# A nanobody against an HPt domain-containing protein

The target is an HPt domain-containing protein from Chlorobiaceae.

Target sequence: MKHWLKKDRTGEQESHHSESSGHSLQVFNYNDFLDRVMGDKELAMSILEEFTELIGQHAEKLRQAVESGDHETVRQIGHMIKGESGNISAPALYESAYAMEKSGKTQDRAEQQALLPTLLENIETLKKVIRETVQKRSR

Starting nanobody, with each chain numbered sequentially: QLQLVESGGGLVQAGGSMRLSCAASGFKLKDISGWHRQAPGKQRELVAKIRGGKTYYDDSVKGRFTISRDNTKNTVYLQMNSLKVEDTAVYYCAAVVVVPLDVDQYWGQGTQVTVSS

The two are predicted to dock like this:
Amino acid sequence: MKHWLKKDRTGEQESHHSESSGHSLQVFNYNDFLDRVMGDKELAMSILEEFTELIGQHAEKLRQAVESGDHETVRQIGHMIKGESGNISAPALYESAYAMEKSGKTQDRAEQQALLPTLLENIETLKKVIRETVQKRSR
Amino acid sequence: QLQLVESGGGLVQAGGSMRLSCAASGFKLKDISGWHRQAPGKQRELVAKIRGGKTYYDDSVKGRFTISRDNTKNTVYLQMNSLKVEDTAVYYCAAVVVVPLDVDQYWGQGTQVTVSS
Repeated sequence: MKHWLKKDRTGEQESHHSESSGHSLQVFNYNDFLDRVMGDKELAMSILEEFTELIGQHAEKLRQAVESGDHETVRQIGHMIKGESGNISAPALYESAYAMEKSGKTQDRAEQQALLPTLLENIETLKKVIRETVQKRSR
Repeated sequence: QLQLVESGGGLVQAGGSMRLSCAASGFKLKDISGWHRQAPGKQRELVAKIRGGKTYYDDSVKGRFTISRDNTKNTVYLQMNSLKVEDTAVYYCAAVVVVPLDVDQYWGQGTQVTVSS
């Protein structure tokens, strides 16, 4: 069982909110993530770099699965993105991935198509916030 | 099944030395291994950690404490020298293991270290 799931529903991160697309969920809780790795900034940055590469691959596979109506693949990739988001304390992406996973379970293609733009936007916003965080901390 | 087991705590006079050991069972120590401590009425604080041969020490213990890890024995150690009364605390072993889809944390139950003057 993942030890870091379901955190930060009441957390605070003053500099990074995704306000432009609807719900005001925290994009990325860096302090929570850093604490999980015992303050090890090198390991934290390494995990974040691996995450941004991996999440991009999953985003492309998810797009293809939604377009082809492959509900089981939508469920599986939604589950993977949800897990990856939980590992790095990214509530906004976690919730949109959870919604996508559920839409795969219920075989609701219309919902999958409606959710996809927001999920992809959340991924790009998270990547941007991660890059900014890495640049700020390395200076 | 998956656990960290600490040993080596107890009572020691100020100026003395003590070695804590922490053996992992059911998984291999890999990414981070470390020691935290919690004195009465204080928050738990990181004392030392080791990752890939690199070490970190809290300023209060630097030069007096040494962390090491023996991967063959799947054990992490804390050598504590020149002990002070303020080192009195419960010491907790902790580990972080990173896998592609998980970042797992493990904690021991703690061992009391008491330094008397």

Every structure here, and every judgement of whether binding rises, falls or holds, is computed rather than measured.

## The surface around the target's Met38

How would changing the binder's valine 96 to tyrosine affect engagement, given that this CDR3 valine rests against the target's Val37 and Met38? It greatly weakens predicted engagement compared with the starting design. The variant cannot be placed on the target with confidence, so there are no new contacts to read. Possibly the ring is too large for the space that valine fills.

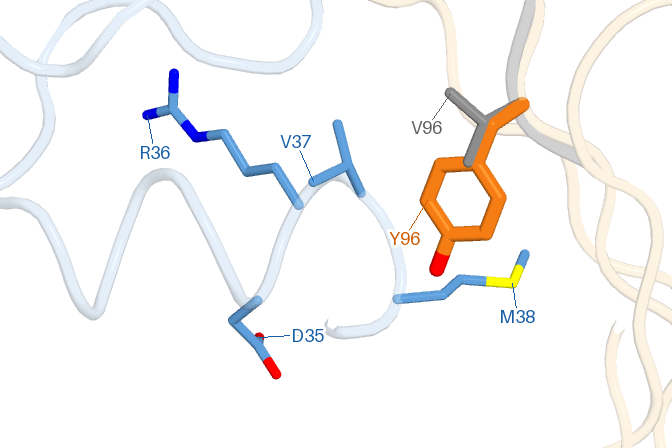
Valine 96 to tyrosine, laid onto the earlier pose, with the old side chain gray, the new one orange and the target's Asp35, Arg36, Val37 and Met38 blue. Throughout, dashed lines are the polar contacts of just the one model drawn; the text goes by what most predictions agree on, which may be fewer bonds.

What's the verdict on changing isoleucine 32 to valine together with proline 100 to glycine? In CDR1, Ile32 touches the target's Val37, Met38, Asp40 and Leu43, while Pro100 in CDR3 has no steady partner. The verdict is favourable: predicted binding improves greatly, and this design becomes the current lead, carrying both replacements forward.

Val32 touches only Met38, Gly100 grazes the target's Glu50, and the binder's Leu101 now meets Glu50 too. Valine may relieve crowding, or glycine may let CDR3 settle, but neither replacement can be credited alone.

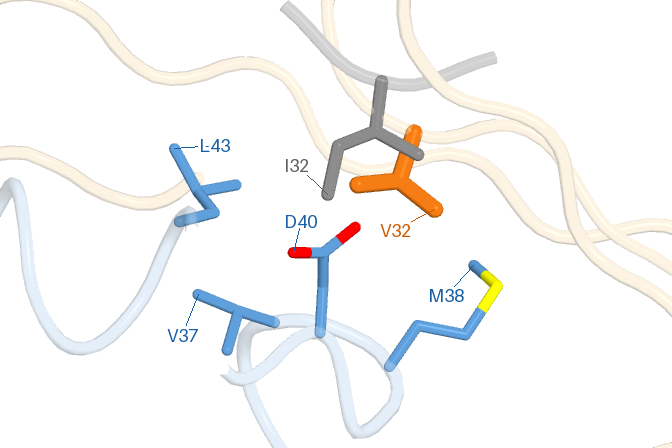
Isoleucine 32 to valine, beside the target's Val37, Met38, Asp40 and Leu43.

Is changing lysine 49 to tyrosine expected to give tighter binding than the current lead? This CDR2 lysine lies against the target's Met38 and forms a salt bridge with Asp40. No, predicted binding is essentially unchanged, and lysine stays. The ring covers Met38, Gly39 and Asp40, while the binder's Lys54 picks up a salt bridge to Asp40, which may make up for the one lost.

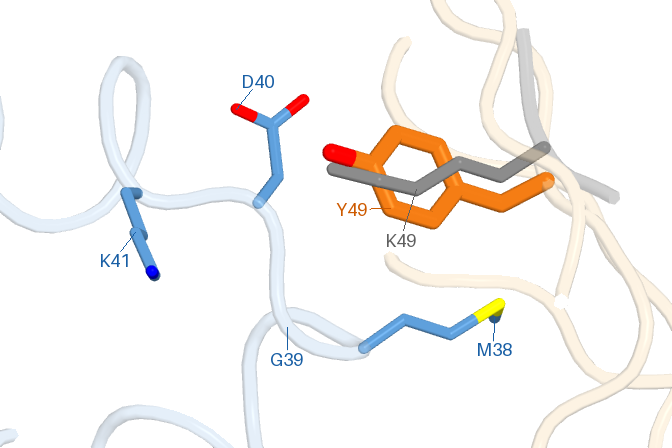
Lysine 49 to tyrosine, with the target's Met38, Gly39, Asp40 and Lys41.

Glycine 34 in CDR1 only brushes the target's Met38, so does changing it to tryptophan raise computed binding? It doesn't; it sharply lowers predicted binding. Trp34 reaches the target's Val37 and Met38, and the binder's Ala94 and Gln105 also meet Met38, but its Val32, His36 and Leu46 all lose that methionine. The bulky ring probably displaces Met38 from a pocket that already suits it.

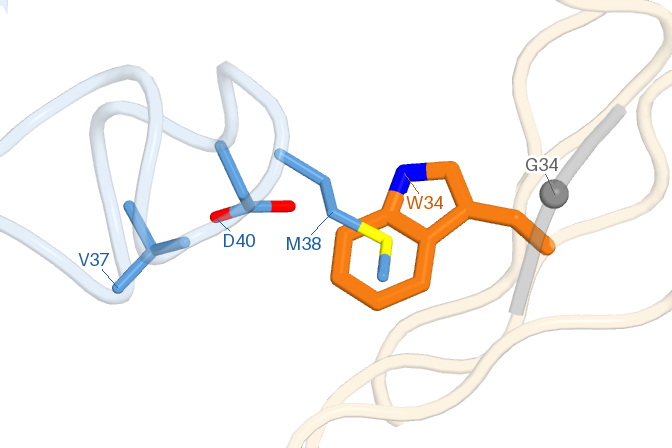
Glycine 34 to tryptophan, near the target's Val37, Met38 and Asp40.

What would changing arginine 51 to asparagine do to engagement? From CDR2, the arginine leans on the target's Asp40 and Leu43 and pairs its charge with Asp40 and Glu42. Modelled engagement stays about level, and the current lead stands. Asn51 hydrogen-bonds to Asp40, while the binder's Lys49 loses its salt bridge there. These charge pairs may contribute little overall, as often happens where water competes for them.

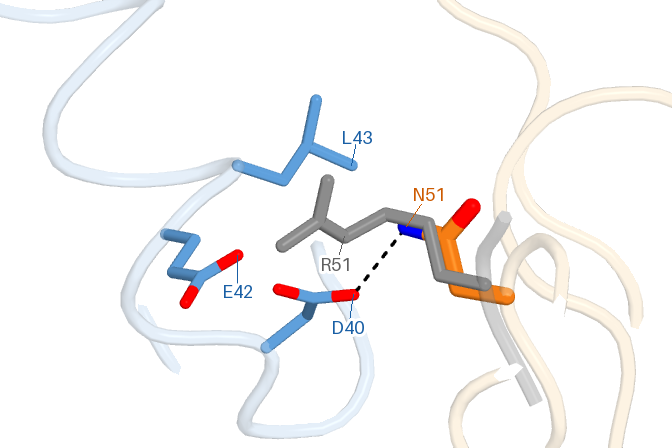
Arginine 51 to asparagine, facing the target's Asp40, Glu42 and Leu43.

## CDR3 and the target's helices

How should we judge valine 103 to isoleucine, where the binder's valine only skims the target's Arg36, Val37 and Ile47? Favourably: computed binding improves, and Ile103 joins the current lead. It nestles against all three and also reaches the target's Phe33 and Asn87. One extra carbon seems to fill a largely hydrophobic gap while preserving the branched shape.

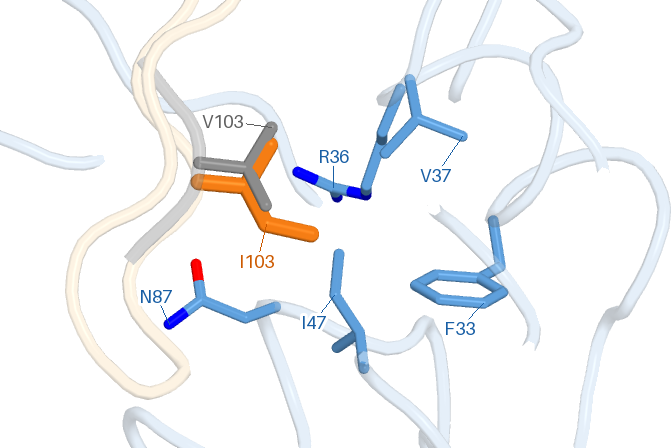
Valine 103 to isoleucine, among the target's Phe33, Arg36, Val37, Ile47 and Asn87.

The binder's aspartate 102 hydrogen-bonds to the target's Asn87; would changing it to threonine tighten modelled binding? No, the prediction is much the same, and aspartate remains. Threonine hardly reaches Asn87, which suggests that this hydrogen bond adds little.

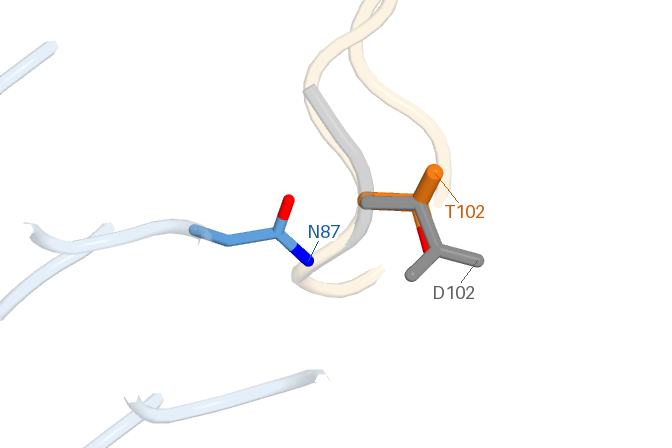
Aspartate 102 to threonine, next to the target's Asn87.

Is binding expected to rise on changing the binder's glutamine 105 to leucine? The glutamine rests on the target's Arg36 and hydrogen-bonds to its backbone. Predicted binding is flat, so glutamine is kept. Leu105 and the binder's Ala94 meet the target's Met38, while the binder's Leu46 loses that contact and its Lys49 loses hydrogen bonds to the backbone of Met38 and Gly39. The gains and losses plausibly cancel.

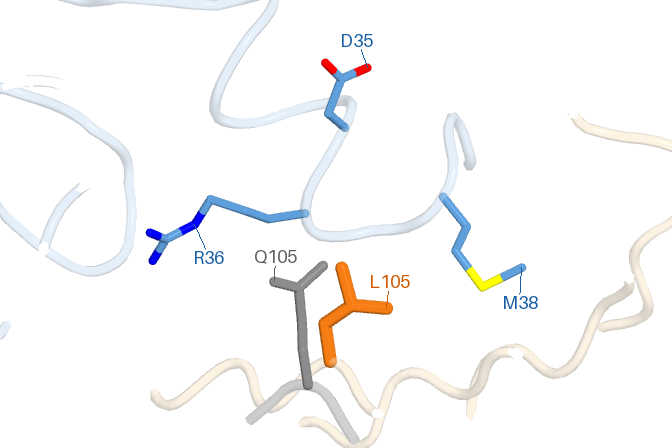
Glutamine 105 to leucine, with the target's Asp35, Arg36 and Met38.

How would engagement respond to two CDR3 replacements, valine 96 to threonine and glycine 100 to leucine? Val96 sits against the target's Val37 and Met38, and Gly100 lightly touches Glu50. Engagement is predicted to weaken, and neither is kept.

Thr96 retains Val37 and hydrogen-bonds to the backbone of the target's Arg36, but gives up Met38, and Leu100 finds no stable partner. The binder's Ile103 also loses Val37, and its Lys49 loses the bond to Gly39. A polar group in a greasy site could be responsible, as could lost glycine flexibility; this design cannot separate them.

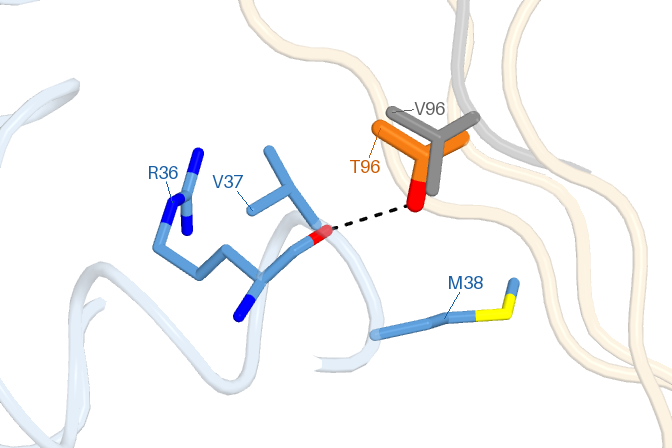
Valine 96 to threonine, beside the target's Arg36, Val37 and Met38.

## Along CDR1 and CDR3

What's the verdict on aspartate 104 to alanine, at a CDR3 position that forms a salt bridge with the target's Arg9? Neutral: computed binding is about the same, and the current lead holds. Alanine makes no lasting contact, and the binder's Lys49 loses its hydrogen bonds to the target's backbone at Met38 and Gly39. Apparently none of these polar links is essential.

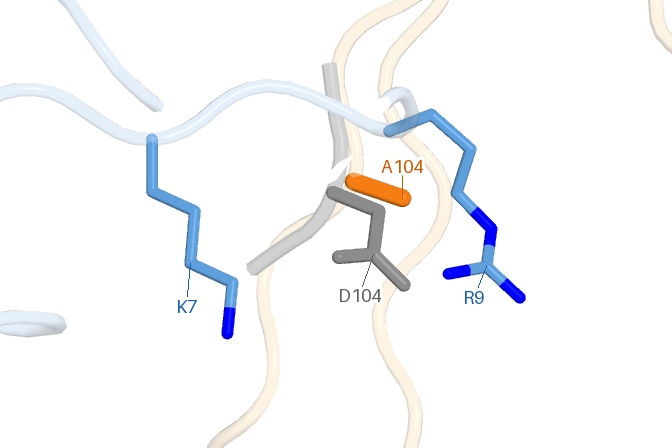
Aspartate 104 to alanine, near the target's Lys7 and Arg9.

Does changing aspartate 31 to glutamate tighten computed binding, when this CDR1 aspartate just grazes the target's Leu43? No; binding is predicted to be weaker. Glutamate lies more fully against Leu43, and the binder's Ala94 gains contact with the target's Met38, so the contacts do not explain the loss.

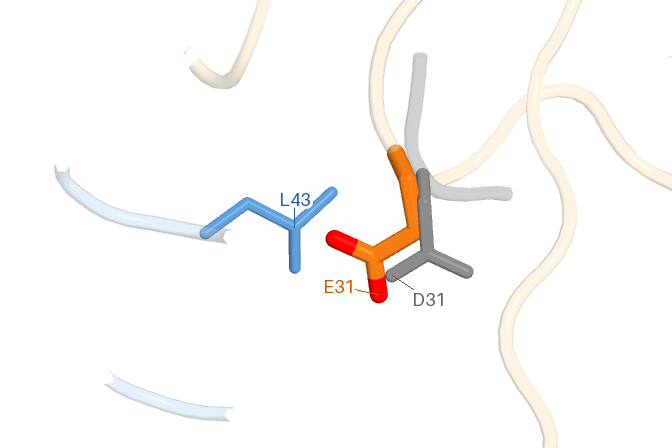
Aspartate 31 to glutamate, alongside the target's Leu43.

Back at the hydrogen bond to the target's Asn87, does changing the binder's aspartate 102 to isoleucine raise predicted binding? It doesn't; modelled binding is flat, and aspartate again stays. Like threonine, isoleucine makes only glancing contact with Asn87. Charged, polar and hydrophobic residues fare alike here, so this side chain probably carries little of the interface.

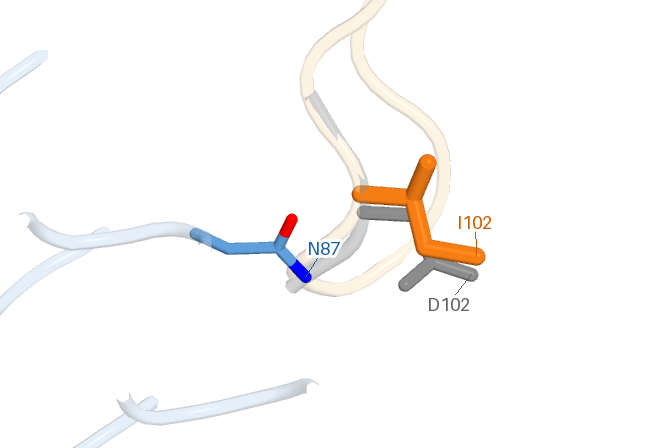
Aspartate 102 to isoleucine, by the target's Asn87.

How would serine 33 to arginine alter engagement, at a CDR1 position that scarcely touches the target's Met38? Predicted engagement becomes far weaker. Arg33 gains a salt bridge with the target's Asp40, but Met38 leaves the binder's Val32, His36 and Leu46 for its Ala94, Gln105 and Trp107. This echoes the Trp34 design, and suggests that a new charge pair cannot repay disturbing the methionine's pocket.

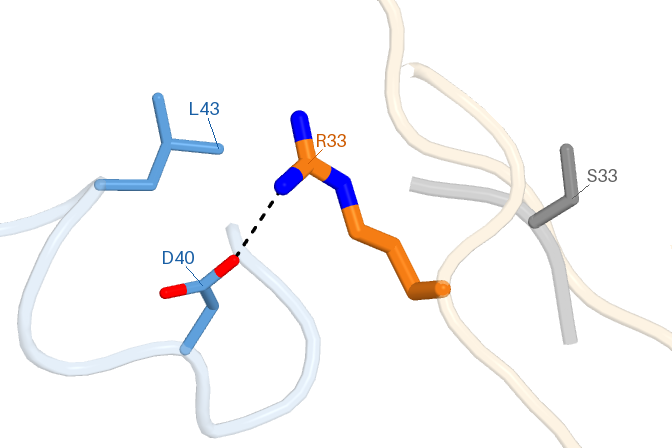
Serine 33 to arginine, with the target's Asp40 and Leu43.

What should we make of tyrosine 106 to glutamate, given that this CDR3 tyrosine has no consistent contact with the target? It is unfavourable, with weaker predicted binding. Glutamate has no such contact either, leaving the result unexplained at the interface. Perhaps the ring supports the loop's shape.

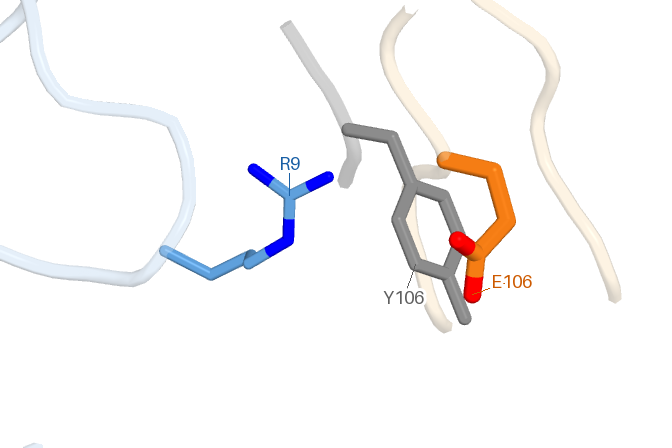
Tyrosine 106 to glutamate, shown with the target's Arg9.

Is a design changing leucine 101 to valine predicted to bind more tightly than the current lead? This CDR3 leucine contacts the target's Ile47, Glu50, Phe51, Leu54 and Glu84, and its backbone hydrogen-bonds to Asn87. Yes, its computed binding is tighter, and this design becomes the current lead.

Valine keeps all five packing partners. The backbone bond to Asn87 now comes from the binder's Ile103, and its Leu46 loses touch with the target's Met38. The shorter side chain may let the loop seat more comfortably against the helices.

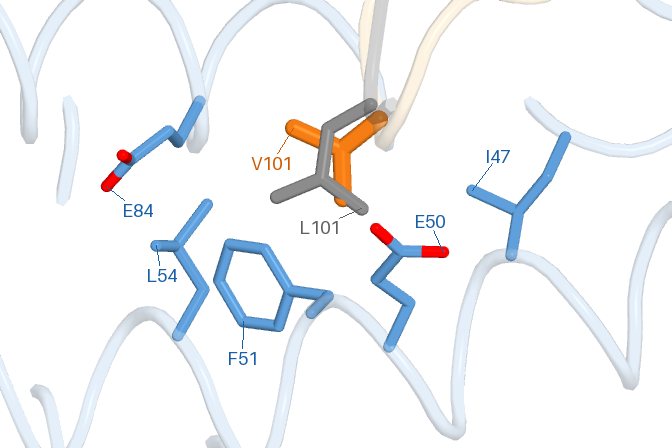
Leucine 101 to valine, among the target's Ile47, Glu50, Phe51, Leu54 and Glu84.

## The whole interface

The best design overall combines isoleucine 32 to valine, proline 100 to glycine, leucine 101 to valine and valine 103 to isoleucine. It is predicted to bind far better than the start, with a confidently modelled interface.

Its sequence: QLQLVESGGGLVQAGGSMRLSCAASGFKLKDVSGWHRQAPGKQRELVAKIRGGKTYYDDSVKGRFTISRDNTKNTVYLQMNSLKVEDTAVYYCAAVVVVGVDIDQYWGQGTQVTVSS

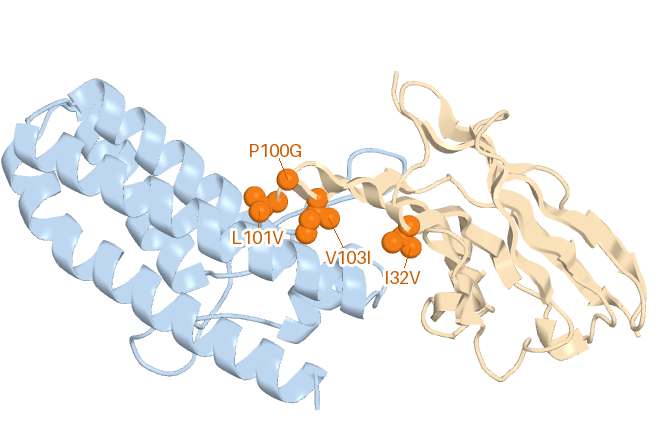
The final complex, with the target pale blue, the binder pale orange and side chains that differ from the start as orange spheres.

So what does this target want? The predictions favour a snug enclosure for its Met38, supplied by the binder's Val32, His36, Lys49, Ala94 and Val96. They also favour compact, branched hydrophobic residues in CDR3: Val98 against the target's Leu43 and Ile47, Val101 against Ile47, Phe51 and Leu54, and Ile103 against Phe33, Val37 and Ile47. The binder's Val32 and Gly100 are supported as a pair.

Polar contacts look more negotiable. The binder's Arg51 and Lys54 complement the target's acidic patch at Asp40 and Glu42, yet the single replacements tried at binder positions 49, 51, 102, 104 and 105 leave predicted binding about level.

The predictions argue against bulky residues at binder positions 33, 34 and 96, against glutamate at 31 or 106, and against combining Thr96 with Leu100. They favour small adjustments to hydrophobic fit that leave room for the target's Met38.